# Designing a nanobody against a Chlorobium Activator of HSP90 ATPase 1 family protein

Target sequence: MGNVRTEIAISARSADVWRVLFDTAVYPLWNPLVTAVRGLPEEGRTIRIRLKVKSLPPLWVPVVVETLRPAERLCWTFTLPFGLFRAEHCFSLHKEPDGGTRFVNDERFSGLLGEFAGIMMNRLFRGDYEGMDRALARRVGDAV

Starting nanobody, numbered sequentially along the chain: EVQLVESGGGLVQAGGSLRLSCVASGITFGSYAMAWYRQPPGNERDWVATIQGDETAYADSVKGRFTVSRDNAKNTLYLQMNSLEPEDTATYYCWDTLRRIWGQGTLVTVSS

Every structure and outcome here comes from computer prediction rather than measurement.

## Variant 1

Problem: In the nanobody's CDR2, Q52 hydrogen-bonds to target R139, E55 forms a salt bridge with R139 and touches target L29, and G53 has no steady contact. What happens to predicted binding with Q52F, G53K and E55D?

Solution: It decreases sharply, and no reliable pose emerges. Phenylalanine cannot keep the hydrogen bond, and the shorter aspartate may not reach R139. The starting design remains the baseline.

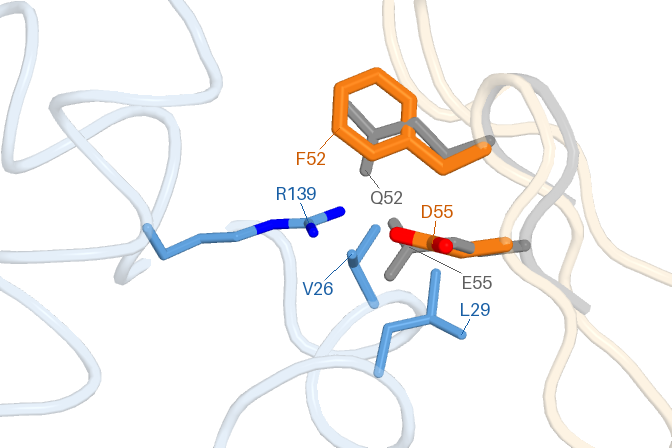
Q52F and E55D near target V26, L29 and R139, with old side chains gray, new ones orange and target residues blue. Only one of the repeated predictions is pictured each time, with dashes for its possible hydrogen bonds; the description keeps to bonds found in a majority of the models.

## Variant 2

Problem: T97 in CDR3 hydrogen-bonds to target D23 and lies against V26. Is T97A, together with Q52F and E55D at the positions facing target R139, tolerated without loss of predicted affinity?

Solution: No, predicted affinity falls and the pose is uncertain. Weakening polar links to both D23 and R139 may be too costly. The baseline stays.

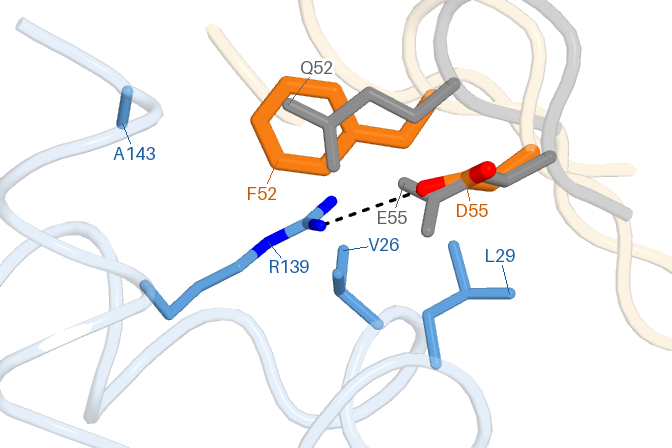
Q52F and E55D beside target V26, L29, R139 and A143.

## Variant 3

Problem: T50 in CDR2 hydrogen-bonds to the backbone of target A25 and touches V26 and L29. L98 in CDR3 meets target R19, and E55 pairs with R139. Which way does predicted binding move with T50I, E55K and L98F?

Solution: Far downward, with no dependable pose. Isoleucine lacks the hydroxyl, and lysine may repel R139. The baseline is unchanged.

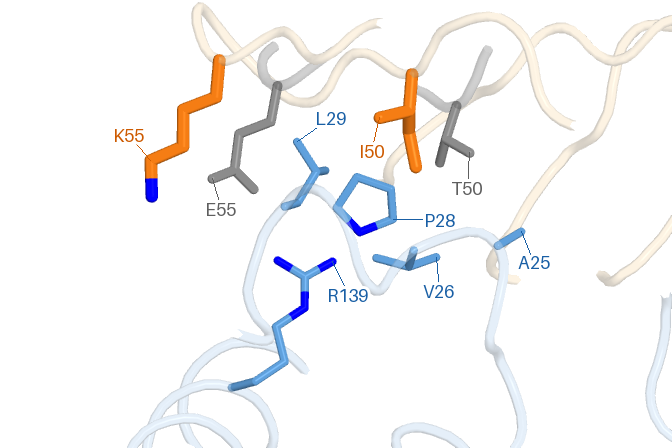
T50I and E55K with target A25, V26, P28, L29 and R139.

## Variant 4

Problem: S31 in CDR1 has no steady contact, E55 pairs with target R139, and R100 in CDR3 rests on target F22. Do S31L, E55S and R100V give a stronger or weaker predicted binder than the baseline?

Solution: Much weaker, and the model cannot place it reliably. Serine gives up the salt bridge, a plausible cause. The variant is dropped.

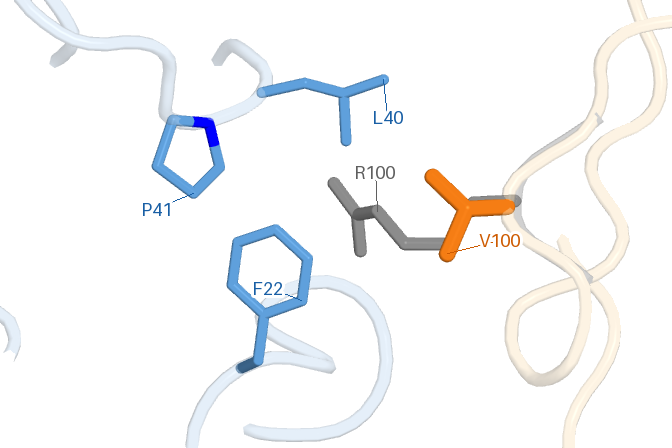
R100V, overlaid on the baseline pose, near target F22, L40 and P41.

## Variant 5

Problem: W95 in CDR3 lies against target L40, while T50 and T97 hydrogen-bond to target A25 and D23. Do T50N, W95T and T97S make a stronger predicted binder?

Solution: No, a far weaker one, without a convincing pose. Losing tryptophan's broad ring and both threonine methyls probably leaves too little nonpolar surface. The baseline stays.

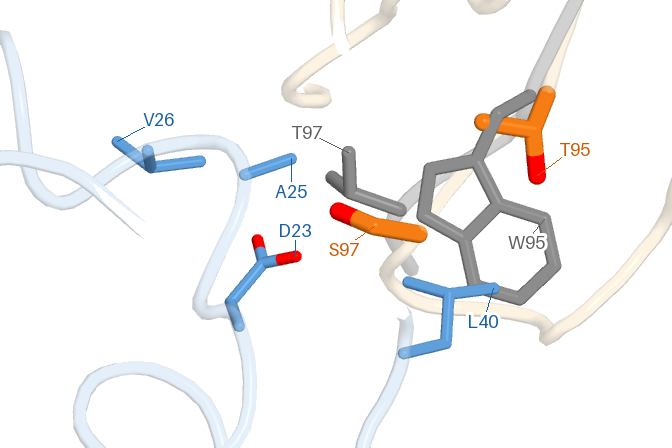
T97S and W95T, overlaid on the baseline pose, with target D23, A25, V26 and L40.

## Variant 6

Problem: A57 in CDR2 touches target P28, Q52 bonds to target R139, and R100 meets target F22. What happens to predicted binding with Q52F, A57V and R100T?

Solution: It drops steeply, and the pose is unresolved. Valine may crowd P28, while threonine may fall short of F22. Nothing is kept.

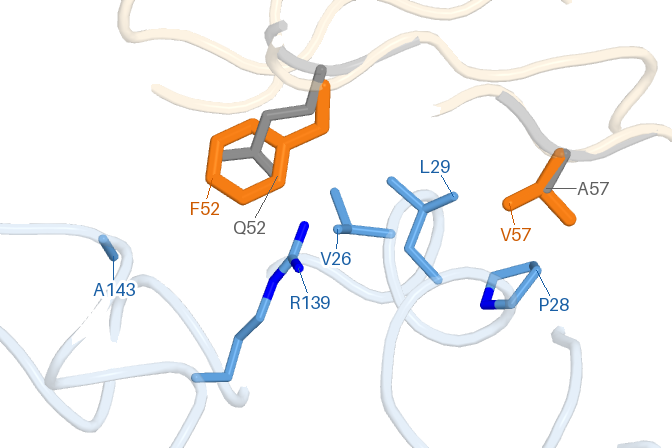
Q52F and A57V, overlaid on the baseline pose, near target V26, P28, L29 and R139.

## Variant 7

Problem: The nanobody's S31 has no steady partner, T50 sits against target A25, V26 and L29, and T97 meets target D23 and V26. Are S31V, T50Y and T97G tolerated without loss of predicted affinity?

Solution: No, the predicted loss is large, and no pose is trustworthy. Tyrosine may be too bulky here, and glycine may loosen CDR3. The baseline holds.

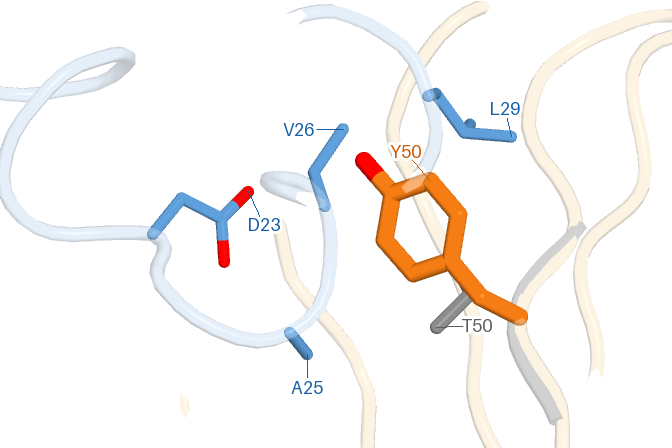
T50Y, overlaid on the baseline pose, with target D23, A25, V26 and L29.

## Variant 8

Problem: In CDR2, T50 contacts target A25, V26 and L29, T56 grazes L29, and A57 touches P28. Which way does predicted binding move with T50G, T56P and A57Q?

Solution: Steeply downward, with no reliable pose. Glycine and proline may reshape the loop, and glutamine may suit the nonpolar P28 poorly. The variant is dropped.

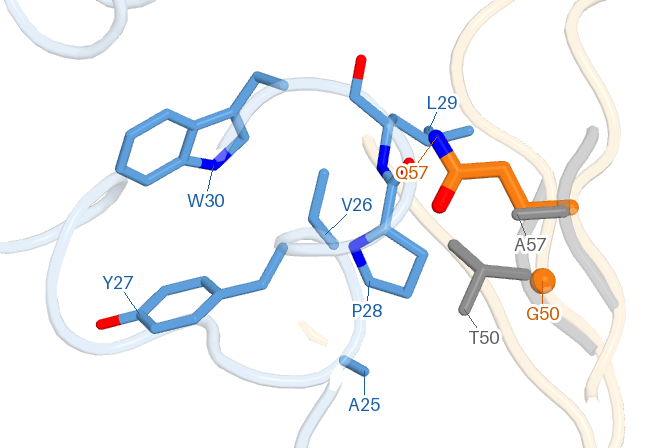
A57Q and T50G, overlaid on the baseline pose, along target A25 to W30.

## Variant 9

Problem: A33 in CDR1 touches target V26, T50 bonds to target A25, and E55 pairs with target R139. Is the A33P, T50A, E55Y variant predicted to bind more strongly or more weakly?

Solution: Far more weakly, and its placement is uncertain. The missing hydroxyl and charge are plausible causes, as is proline's rigid backbone. The baseline stays.

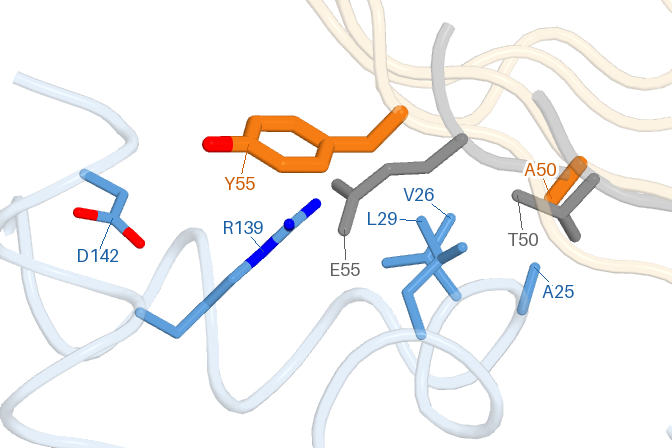
E55Y and T50A near target A25, V26, L29, R139 and D142.

## Variant 10

Problem: G30 in CDR1 has no steady contact, Q52 hydrogen-bonds to target R139, and T97 bonds to target D23 and touches V26. Do G30N, Q52F and T97A make a stronger predicted binder?

Solution: Yes, stronger, and this becomes the baseline. F52 lies against target V26 and L29, a nonpolar patch suited to an aromatic ring. A97 only grazes D23, and N30 finds no steady partner. The nanobody's Y32 now hydrogen-bonds to D23 and touches target R19, which L98 leaves.

Variant 2 also contains Q52F and T97A, but with E55D instead of G30N. Keeping glutamate may therefore matter, although a contribution from N30 cannot be excluded.

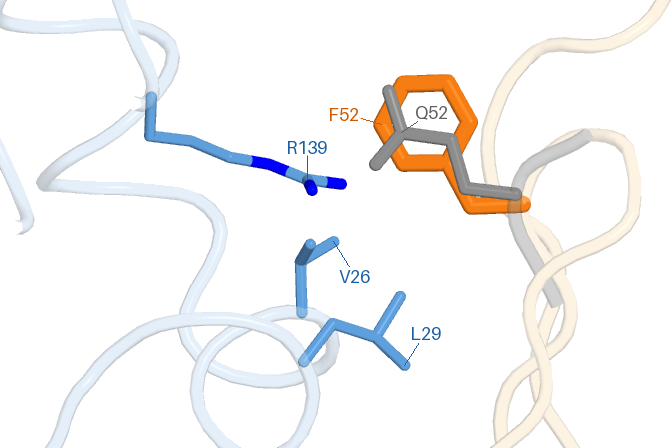
Q52F beside target V26, L29 and R139.

## Variant 11

Problem: T28 and S31 in CDR1 and G53 in CDR2 all lack steady target contacts. What happens to predicted binding with T28D, S31L and G53K?

Solution: It increases greatly, and this becomes the baseline. The new residues also lack steady contacts, but the pose shifts. The nanobody's Y32 leaves target R19 and gains A25 and V26, while framework Y37 gains target R38. T50 loses its hydrogen bond to target A25, and framework D60 loses its salt bridge with target R50. Direct contacts do not explain the gain; altered loop shape is one possibility.

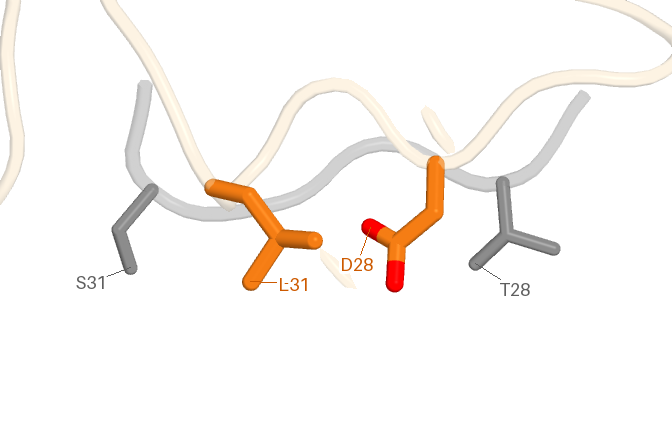
T28D and S31L, with the old binder overlaid on the new pose and no target residue close enough to draw.

## Variant 12

Problem: Y32 in CDR1 hydrogen-bonds to target D23 and covers A25 and V26. A33 and T56 just brush target V26 and L29, respectively. Are Y32K, A33N and T56W tolerated without loss of predicted affinity?

Solution: No, predicted affinity falls heavily, with no credible pose. Lysine could pair with D23 but probably cannot replace the ring's packing. The baseline stays.

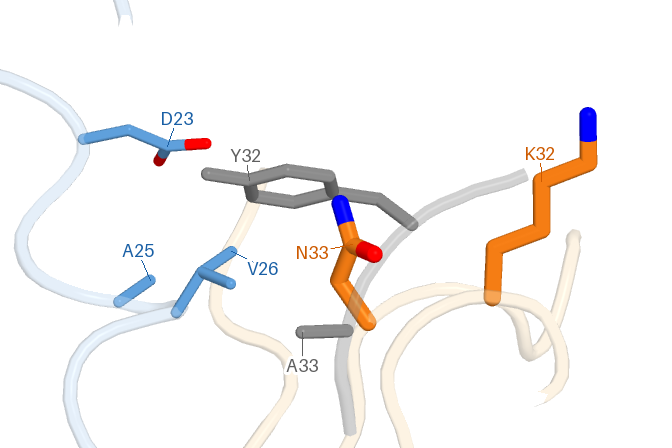
Y32K and A33N, overlaid on the baseline pose, near target D23, A25 and V26.

## Variant 13

Problem: Y32 meets target D23, A25 and V26, A57 now touches target P28 and L29, and R100 rests on target L40. Which way does predicted binding move with Y32W, A57P and R100M?

Solution: Downward, in a different pose. W32 touches target A143, P57 meets V26 and L29, and M100 meets F22, L68 and P70. These contacts apparently fail to make up for tyrosine's hold on D23. The variant is dropped.

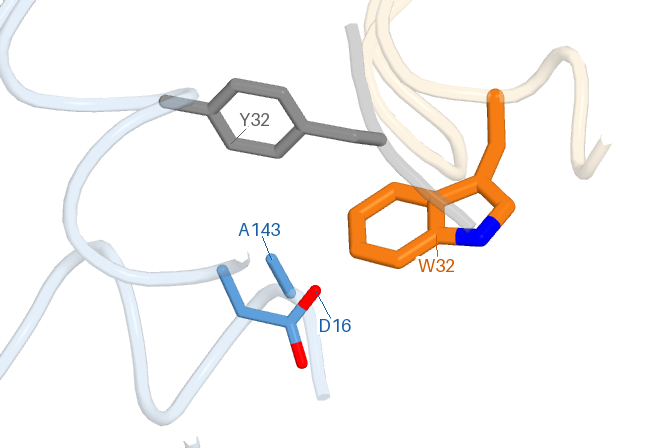
Y32W near target D16 and A143, with the old binder overlaid on the new pose.

## Variant 14

Problem: Y32 bonds to target D23, A33 grazes target V26, and E55 pairs with target R139. Do Y32H, A33V and E55Q give a stronger or weaker predicted binder?

Solution: Much weaker, with no dependable pose. Histidine may not reach D23, and glutamine keeps glutamate's length but lacks the charge for a salt bridge. The baseline holds.

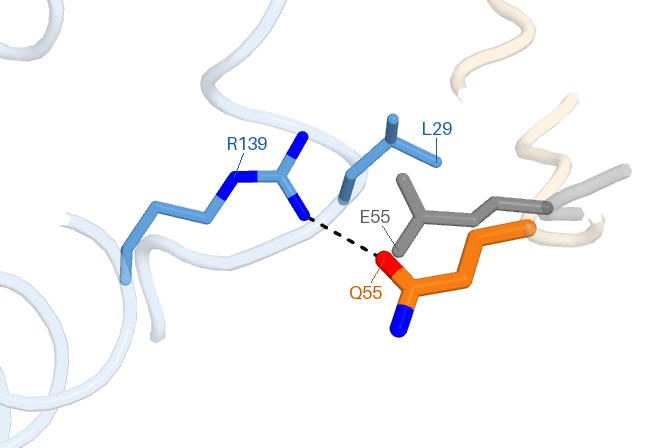
E55Q beside target L29 and R139.

## Variant 15

Problem: Y32 contacts target D23, A25 and V26, A57 touches P28 and L29, and A97 skims A25. Do Y32W, A57V and A97L make a stronger predicted binder?

Solution: No, a far weaker one, in another pose. W32 has no steady contact, V57 only brushes target V26 and L29, and L97 meets R19 and D23. The larger side chains may not fit the baseline arrangement. Nothing is kept.

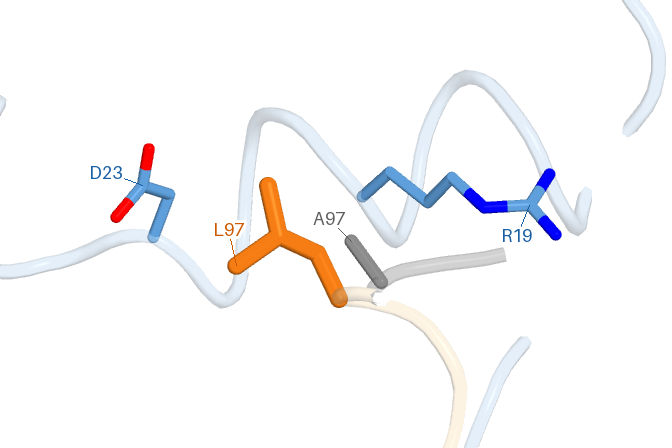
A97L near target R19 and D23, with the old binder overlaid on the new pose.

## Variant 16

Problem: Y32 bonds to target D23, T50 now rests on target P28 and L29, and F52 covers target V26 and L29. What happens to predicted binding with Y32A, T50E and F52Y?

Solution: It decreases sharply, leaving no reliable pose. Alanine removes the ring and its hydroxyl, while the added charge and hydroxyl in CDR2 probably suit the nonpolar patch poorly. The baseline stays.

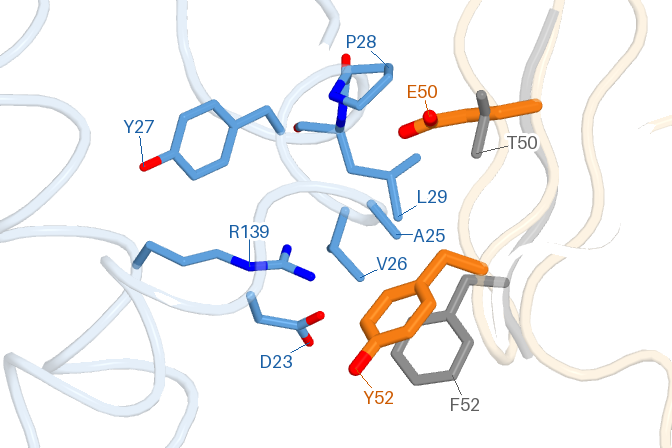
F52Y and T50E, overlaid on the baseline pose, near target D23, A25 to L29, and R139.

## Variant 17

Problem: F52 lies on target V26 and L29, T56 grazes L29, and W95 now touches target A25. Are F52W, T56W and W95I tolerated without loss of predicted affinity?

Solution: No, the predicted loss is large and the pose uncertain. The tryptophans may overcrowd CDR2, while isoleucine may leave a gap beside A25. The baseline is unchanged.

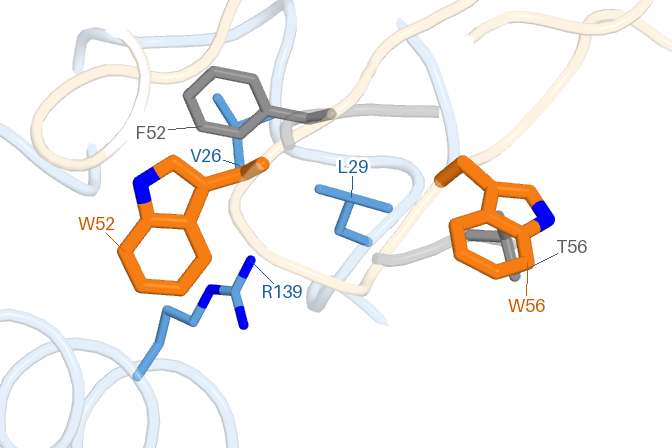
F52W and T56W near target V26, L29 and R139.

## What the predictions favor

The best design is variant 11, which carries T28D, G30N, S31L, Q52F, G53K and T97A. It is predicted to bind far better than the start, with a confidently modelled interface.

Final sequence: EVQLVESGGGLVQAGGSLRLSCVASGIDFNLYAMAWYRQPPGNERDWVATIFKDETAYADSVKGRFTVSRDNAKNTLYLQMNSLEPEDTATYYCWDALRRIWGQGTLVTVSS

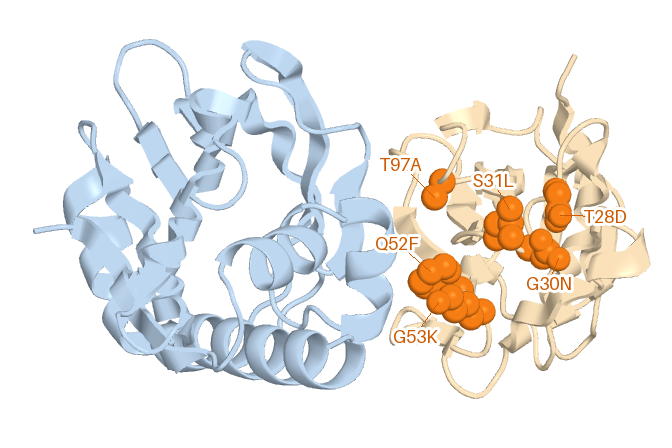
The final complex, with the target pale blue, the binder pale orange and side chains that differ from the start as orange spheres.

The predictions favor close nonpolar packing on the target's helical A25, V26, P28 and L29. The nanobody supplies this through aromatic Y32, F52 and W95 and small T50 and A57. Polar partners flank the patch: Y32's hydroxyl meets target D23, and E55's carboxylate meets target R139. R100 rests on target L40.

The framework, never varied here, covers the target's strands. Acidic E44 pairs with target R38 and R48, and D46 with target R50. Aromatic Y37 lies against target R38 and W60, and W47 against P28, A36 and R50.

The predictions argue against replacing the nanobody's Y32, T50 or E55, or enlarging A57, since every variant doing so fares worse. They also suggest that positions without steady contacts can matter. Because replacements always come in groups, these preferences remain inferences, and no single replacement can take the credit or blame.